# Side-chain replacements in a nanobody directed at an HPr protein

A histidine, exposed on a helix between charged side chains and a patch of alanines, marked the middle of the site studied here. The target was an HPr family phosphocarrier protein from Opitutaceae, or possibly one domain of it.

Target sequence: MKTKIVRVPWPQGLHLLPAATIVRAAQRFRSSIHVRVGSRMSEATSILGLVVLCATLNTEVRIEIQGEDEREALHAVAACFESDPSTRP

Starting nanobody: QVQLVESGGGLVQAGGSLRLSCVVSGSVSNIAFTGWYRQAPGKQRELVAAILRNGGTDYVDSVKGRFTISKDNAKKTVYLQMNSLKPEDTADYFCNLYSLSLPSGGVWGQGTQVTVSS

Structure prediction before any mutation:
């Protein structure tokens, strides 16, 4: 099992657009992936579950992953919360 | 389209060193990680080392302290420096790039064979 704490980087919080990115990333892996905010938790593959977490800017989010591809899955899902360095001209 | 081409594999005696190179051609955005996998005969492919979007690195325990992953953005190349090689490091080594924007997610190279003799 792998866990990581990330912070919500979006001014509007974990709204529909970033939630969709997380869902698409999570769907590519066989591992069980959960996203936790305080006592609330959602599967990373549930777009409605992610949005109702109501994670606002700078809220700490815990990513929890268990499975045979958990290392890859963690790197992919964590990247959803990070700037894309390849966009710098 | 994105292509990955590995080089640098070969035969080396135990205790020796090799440096693998992976040249990335084409354009790709939204990269989550770039890394090296290996697959020994009869075994599943495993992630050996990765460079993450945030600049961090991840290594499988068996290579920590011996292998170093690095990148040269100007050359669009990812390296794996392999020191203190052991016979159990014998495998096909594959470069991989994982993109959040590509439909397939990952892009793979053709592989380069590393053989470590005792």
């Amino acid at each position: 099992m792998k866990t990581k704490i990330v912070r919500v980087p979006w001014p509007q919080g974990l709204h529909l657009l970033p939630a969709a990115t997380i869902v698409r990333a999570a769907q590519r892996f066989r591992s069980s992936i959960h996203v936790r905010v305080g006592s609330r938790m959602s599967e990373a593959t549930s777009i409605l579950g992610l949005v109702v977490l109501c994670a606002t800017l700078n809220t700490e989010v815990r990513i929890e992953i268990q499975g045979e591809d958990e290392r890859e899955a963690l790197h992919a899902v964590a990247a959803c919360f990070e700037s894309d360095p390849s966009t710098r001209p | 389209q994105v292509q990955l081409v590995e080089s640098g594999g070969g035969l080396v005696q135990a205790g020796g060193s090799l440096r693998l190179s992976c040249v990335v051609s084409g354009s790709v955005s939204n990269i989550a990680f770039t890394g090296w996998y290996r697959q020994a005969p009869g075994k599943q492919r495993e992630l050996v080392a990765a460079i993450l979007r945030n600049g961090g690195t991840d290594y499988v325990d068996s290579v920590k302290g011996r292998f170093t992953i690095s990148k040269d953005n100007a050359k669009k190349t990812v390296y794996l420096q392999m020191n203190s090689l052991k016979p159990e490091d014998t495998a096909d080594y594959f470069c991989n790039l994982y993109s959040l924007s590509l439909p397939s997610g990952g892009v793979w190279g053709q592989g380069t064979q590393v053989t470590v003799s005792s």

All structures and changes in binding were predicted computationally, and none was measured. Residues were numbered sequentially along each chain, without an antibody numbering scheme.

In the starting model, the histidine, target H75, lay against binder F33, L52 and D58. On one side, the nanobody framework met target R71 and E72; on the other, CDR1 and CDR2 reached the target loop from E82 to P85. CDR3 covered target R28, F29, A76, A79 and C80.

## 1. L52->I/N54->D/Y98->F

Binder L52 rested on target H75, N54 grazed target K4 and E82, and Y98 lay against target R28, F29 and A76. With all three replaced, predicted binding was stronger, and the mutant became the best design so far.

I52 kept the histidine contact, D54 formed a salt bridge with target K4 despite the nearby negative charge of E82, and F98 additionally reached target A25. Either the charge pair or the removal of a hydroxyl from a largely nonpolar patch could have helped, but their effects were not separated.

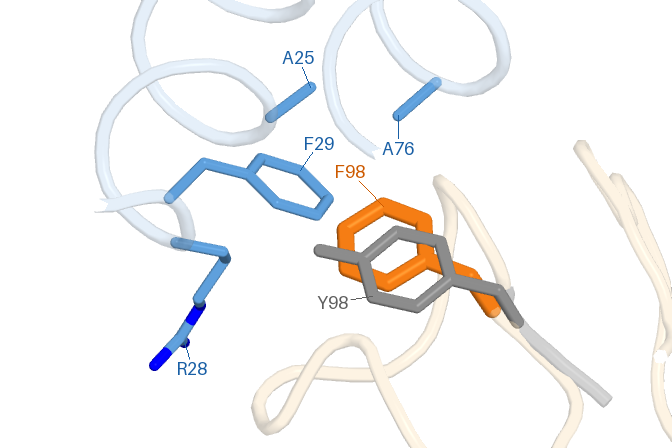
Binder Y98->F beside target A25, R28, F29 and A76, with the old side chain gray, the new one orange and target residues blue. In every panel, a dashed line is a polar contact in that particular model; the discussion ignores those that don't recur across predictions.

## 2. F33->N/D54->V/L100->F

Binder F33 covered target E72 and H75, D54 paired with target K4, and L100 touched target A79 and C80. Predicted affinity fell sharply. The mutant could not be placed reliably, so the cause remained uncertain: lost aromatic packing, a lost salt bridge and crowding at position 100 were all plausible.

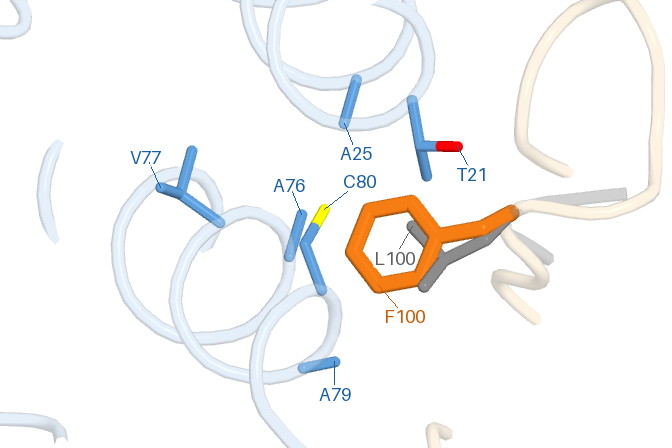
L100->F laid onto the earlier pose, near target A76, A79 and C80.

## 3. A32->F/F98->Y

Binder A32 lightly touched target H75, A76 and A79, while F98 sat against target A25, R28, F29 and A76. The replacements were computed to be strongly unfavorable, and no dependable pose emerged. Since the starting design had accommodated Y98, suspicion fell mainly on F32, whose ring may not have fitted against the helix.

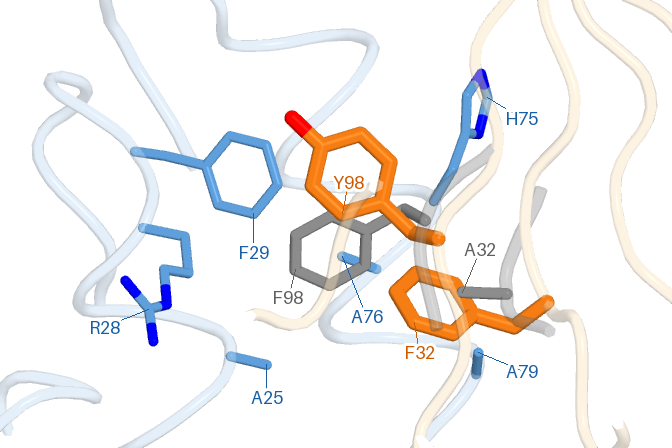
F98->Y and A32->F superimposed on the earlier pose, with target R28, F29, H75, A76 and A79.

## 4. I52->T/S104->Y

Binder I52 leaned on target H75, and S104 skimmed target R28. The result was a large predicted loss. T52 and Y104 made much the same contacts as their predecessors, although binder F98 no longer reached target A25. A hydroxyl at position 52 may have been costly to bury, but the contacts did not explain so large an effect.

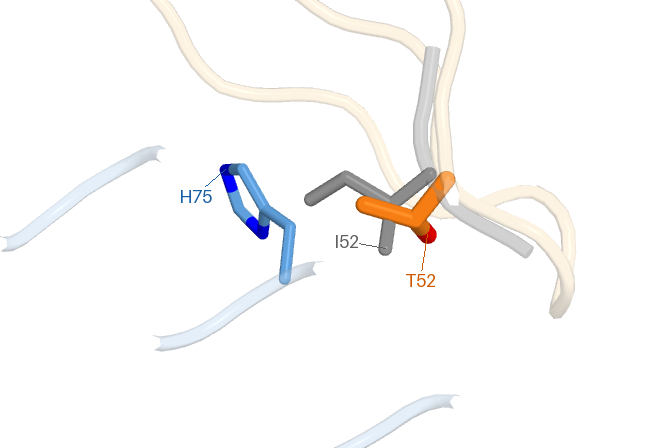
I52->T next to target H75.

## 5. R53->S/F98->Y

Binder R53 hydrogen-bonded to the backbone of target A79 and E82 and lay along both residues and P85; F98 occupied the patch around target F29. Predicted binding was weaker.

S53 offered only a hydrogen bond to target E82, and Y98 lacked the contact with target A25. Binder D54 was no longer close to the like charge of E82, but any relief apparently failed to offset these losses.

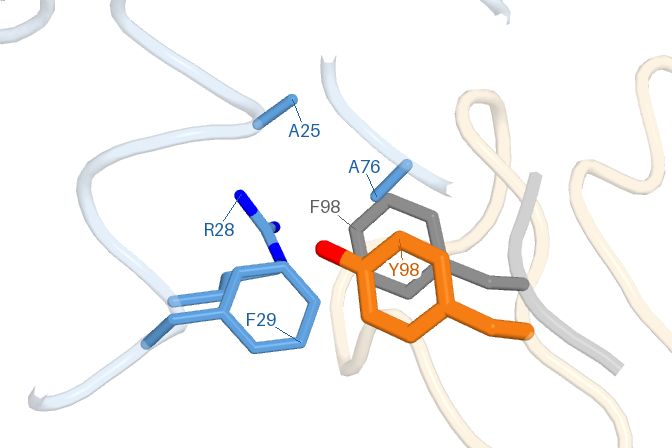
F98->Y among target A25, R28, F29 and A76.

## 6. S29->G/A32->V

In the binder's CDR1, S29 had no persistent partner, and A32 just reached target H75, A76 and A79. Replacing them lowered predicted affinity greatly and left the binding orientation uncertain. Together with mutant 3, this suggested little room at position 32, although glycine might also have loosened the loop.

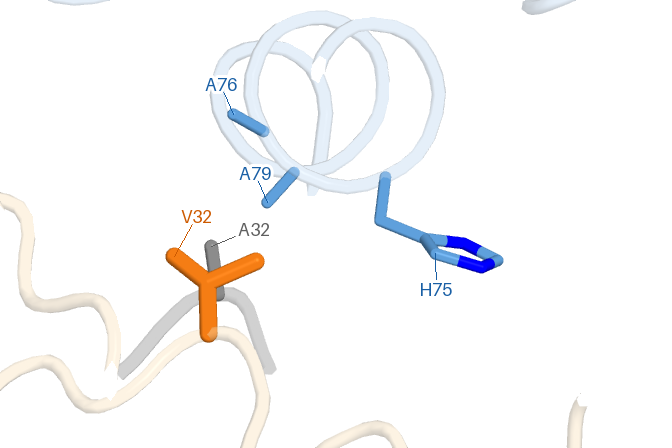
A32->V facing target H75, A76 and A79.

## 7. N30->Q/R53->H

Binder N30 brushed target D84, while R53 bonded to the backbone of target A79 and E82. This pair of replacements was computed to be unfavorable. Q30 gained contact with target P85, and H53 still touched A79 and hydrogen-bonded to E82, but the backbone bonds were gone. Histidine probably lacked the reach and the arrangement of donors that arginine provided.

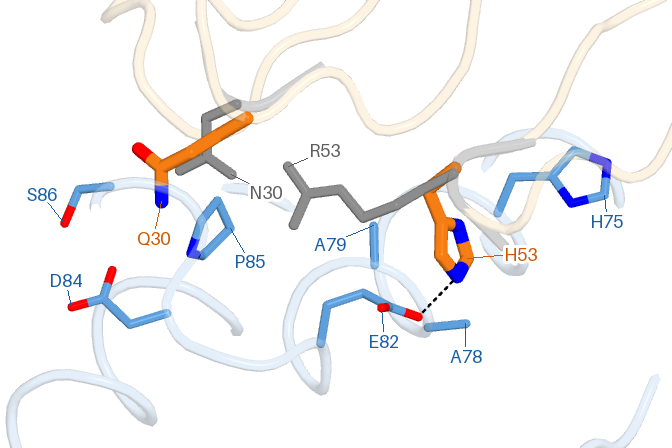
R53->H and N30->Q near target A79, E82, D84 and P85.

## 8. L102->Y/G106->S

Neither L102 nor G106, both in the binder's CDR3, touched the target consistently in the best design so far. Predicted affinity rose, and both replacements were carried forward.

Y102 only grazed target R24 and S106 found no lasting partner, while binder R53 gained contact with target D84. These small differences gave no clear explanation; an indirect effect on loop conformation was possible.

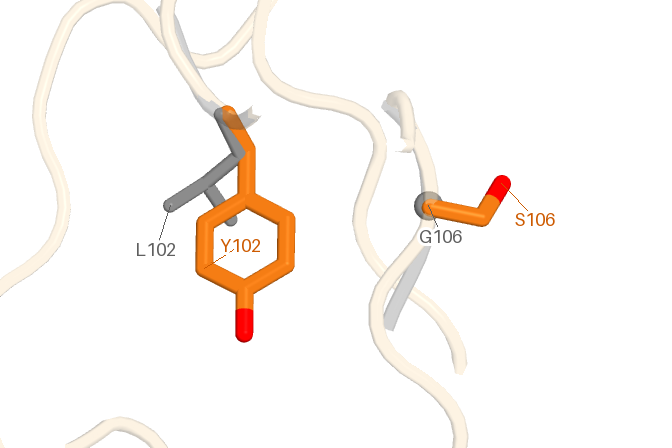
L102->Y and G106->S, with no target residue near enough to be drawn.

## 9. I52->V/Y102->D

Binder I52 contacted target H75, and Y102 lay at the edge of target R24. Predicted binding became much weaker. V52 and D102 preserved these contacts, but the backbone of binder L47 lost its hydrogen bond to target R71. Aspartate formed no salt bridge with R24 despite its complementary charge, and the size of the loss remained largely unexplained.

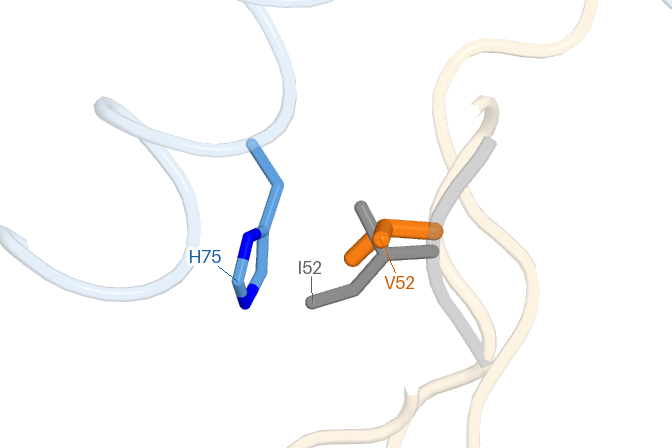
I52->V beside target H75.

## 10. D58->S/L100->I/S101->N

Binder D58 formed a salt bridge with target R71 and a hydrogen bond with H75. L100 rested on target A79 and C80, and S101 grazed target R24. A large predicted loss followed their replacement.

The nanobody adopted a different pose, with I100 against target R24 and Q27 and neither S58 nor N101 steadily engaged. Removing the carboxylate may have released an anchor, though the branching of isoleucine close to the backbone could also have disturbed the fit.

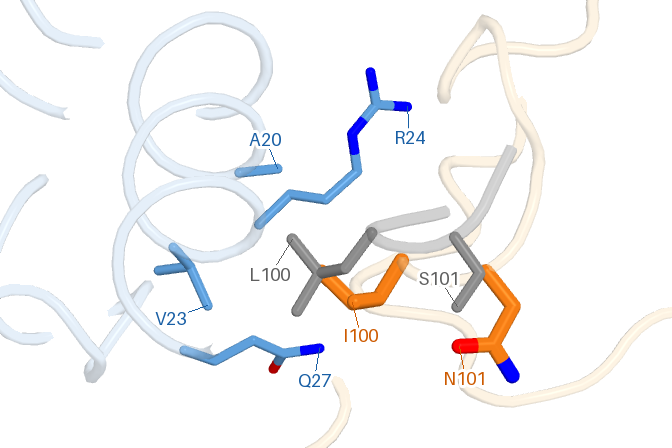
L100->I and S101->N near target A20, V23, R24 and Q27, with the old binder laid onto the new pose.

## 11. I52->F/F98->Y

Binder I52 adjoined target H75, and F98 met target R28, F29 and A76. The combination was computed to be highly unfavorable, with no trustworthy arrangement of the complex. Because Y98 had allowed a defined pose in mutant 5, crowding of the histidine by F52 seemed the likelier source of disruption.

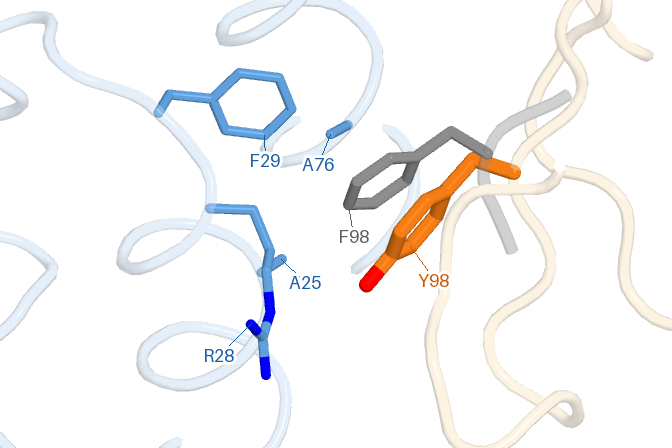
F98->Y overlaid on the earlier pose, with target A25, R28, F29 and A76.

## 12. I31->Y/R53->H/S104->A

Binder I31 had no regular partner, R53 stretched along target A79 and E82 to P85, and S104 skimmed target R28. Predicted affinity dropped steeply.

Y31 remained unengaged, and H53 touched only A79 and E82, without hydrogen bonds. Binder N30, L47 and D54 lost their polar links to target D84, R71 and K4, respectively. A104 gained contact with target R24 and a backbone hydrogen bond to R28, and binder A32 settled against target A76, but these additions apparently could not compensate.

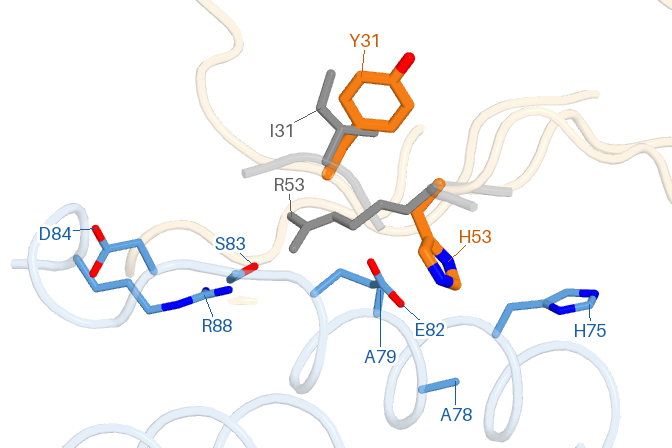
R53->H and I31->Y with target H75, A79, E82, S83 and D84.

## 13. S29->D/N30->M/F33->V

Binder S29 lightly touched target D84 and T87, N30 made a backbone hydrogen bond to D84, and F33 covered target E72 and H75. The mutant was predicted to bind far more weakly, and its position was unresolved. As in mutant 2, loss of the ring at position 33 was a plausible cause; repulsion between binder D29 and target D84 was another.

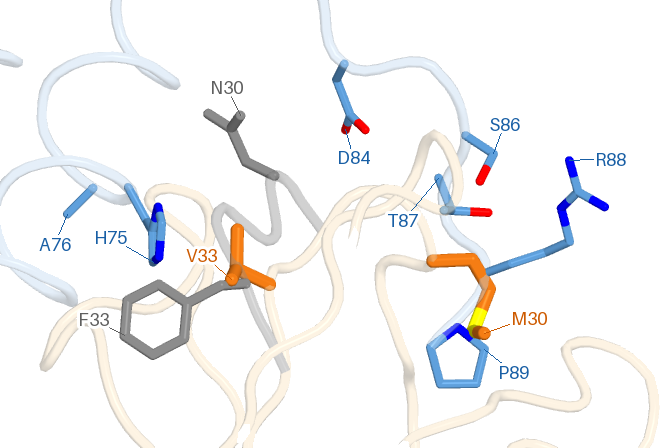
F33->V and N30->M placed on the earlier pose, near target H75, A76, D84 and T87.

## 14. V28->I/I52->F

Binder V28 made no sustained contact, whereas I52 lay on target H75. The predicted loss was again large, and no reliable complex was obtained. F52 had now accompanied this result with different partner replacements, strengthening the inference that its ring was too bulky there.

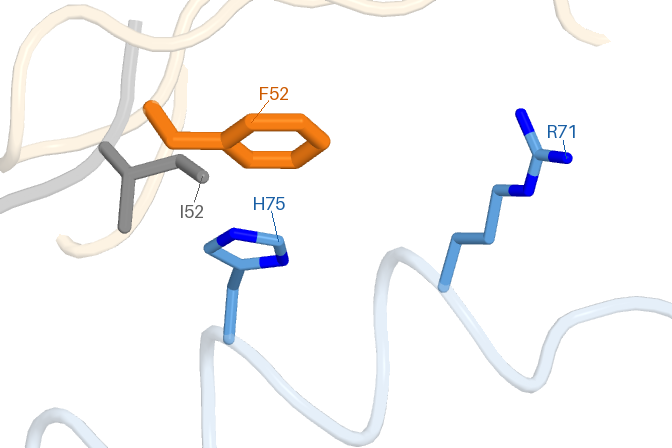
I52->F beside target R71 and H75.

## 15. Y59->H/F98->L

Binder Y59 just reached target R71, and F98 pressed against target R28, F29 and A76. Predicted binding weakened greatly, leaving no credible pose to inspect. Leucine preserved hydrophobicity but lacked the flat face that probably suited the neighboring arginine and phenylalanine. A contribution from H59 could not be excluded.

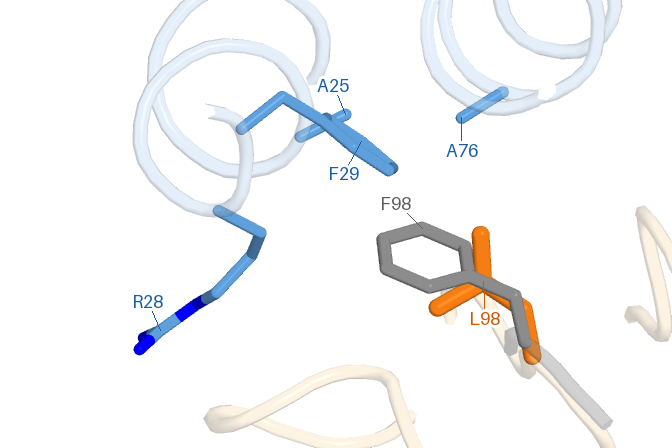
F98->L laid onto the earlier pose, among target A25, R28, F29 and A76.

## 16. S29->K/I52->P

Binder S29 brushed target D84 and T87, and I52 rested against target H75. The replacements brought a predicted gain, making this mutant the best design so far.

P52 retained the histidine contact, and K29 only grazed D84. The hydrogen bond from binder Y37 to target E72 disappeared, as did the backbone bond between binder P103 and target R28, so the contacts alone did not explain the gain. Proline may have stiffened CDR2 in a suitable shape, or lysine may have been attracted to the acidic target loop.

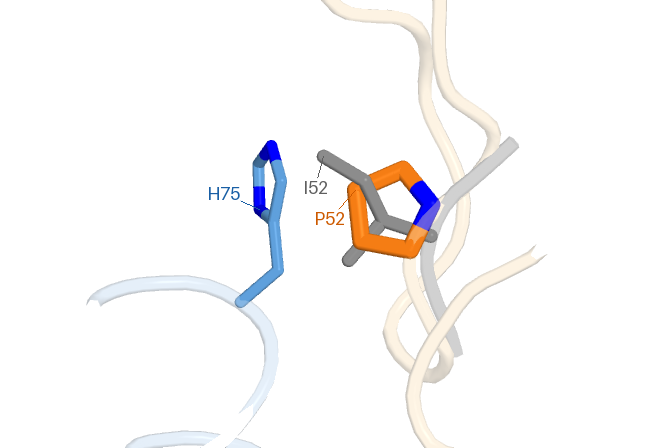
I52->P against target H75.

## 17. N30->K/R53->I

Binder N30 made a backbone hydrogen bond to target D84, and R53 ran along the same loop, bonding to the backbone of target A79 and E82. Predicted affinity fell.

K30 merely skimmed target T87, and I53 touched only A79. Binder Y37 regained its bond to target E72, while binder L47 lost its bond to target R71. Isoleucine has no side-chain donor, and the missing backbone bonds probably contributed, as with serine and histidine.

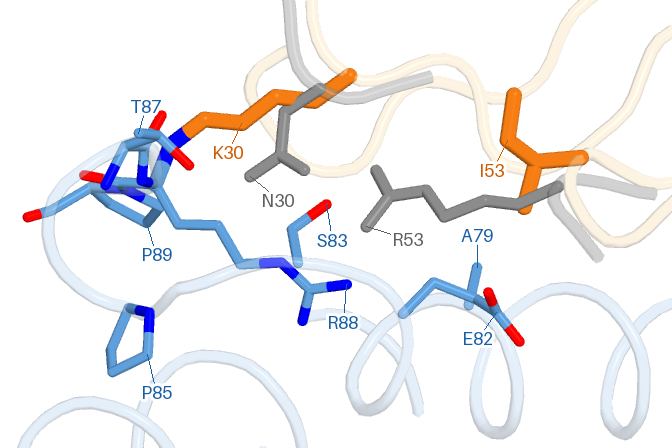
R53->I and N30->K near target A79, E82, P85 and T87.

## 18. D58->N/G105->S

Binder D58 linked target R71 and H75, while G105 lay marginally against target R28. The mutant was computed to be very unfavorable and could not be positioned with confidence. Asparagine has nearly the shape of aspartate, so the result pointed to a need for the negative charge, consistent with mutant 10. S105 might also have altered CDR3.

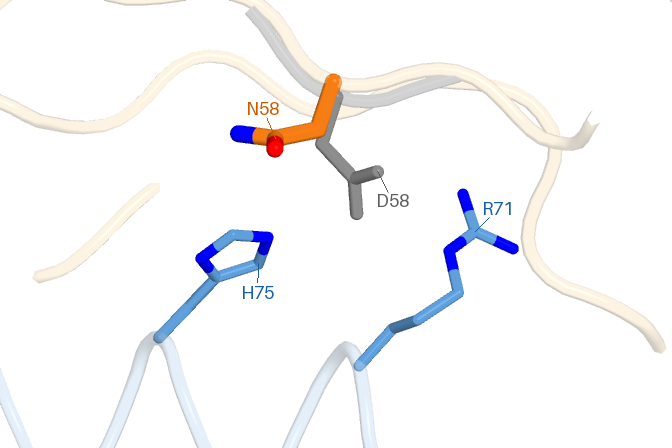
D58->N superimposed on the earlier pose, with target R71 and H75.

## The resulting design and the preferences of the site

Mutant 16 was the best overall, with far stronger predicted binding than the starting nanobody and a confidently modelled interface. It carried S29->K/L52->P/N54->D/Y98->F/L102->Y/G106->S.

Final sequence: QVQLVESGGGLVQAGGSLRLSCVVSGSVKNIAFTGWYRQAPGKQRELVAAIPRDGGTDYVDSVKGRFTISKDNAKKTVYLQMNSLKPEDTADYFCNLFSLSYPSGSVWGQGTQVTVSS

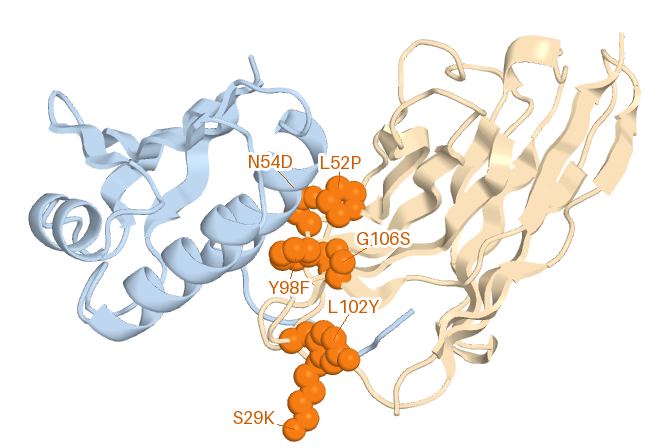
The whole final complex, with the target pale blue, the binder pale orange and side chains that differ from the start as orange spheres.

Because every mutant combined replacements, preferences at single positions remained inferences. The predictions favored polar anchors on either side of target H75: an aspartate at binder position 58 to pair with target R71, and an arginine at 53 to reach the backbone of target A79 and E82. Binder D54 added a salt bridge to target K4, N30 bonded to target D84, and framework Y37 and L47 supported the region around target R71 and E72.

Among the binder's nonpolar contacts, the predictions favored phenylalanine at 33 against target E72 and H75, phenylalanine at 98 against target R28, F29 and A76, and leucine at 100 over target A79 and C80. Binder position 32 appeared to need a small side chain. At 52, proline and isoleucine accompanied predicted gains, whereas valine, threonine and phenylalanine accompanied large losses, so neither size nor hydrophobicity alone was a sufficient guide.

The changes to avoid, according to these predictions, were neutralizing binder D58, shortening R53, enlarging A32, placing an aromatic ring at 52, removing the ring at 33 or 98, and restoring the hydroxyl at 98.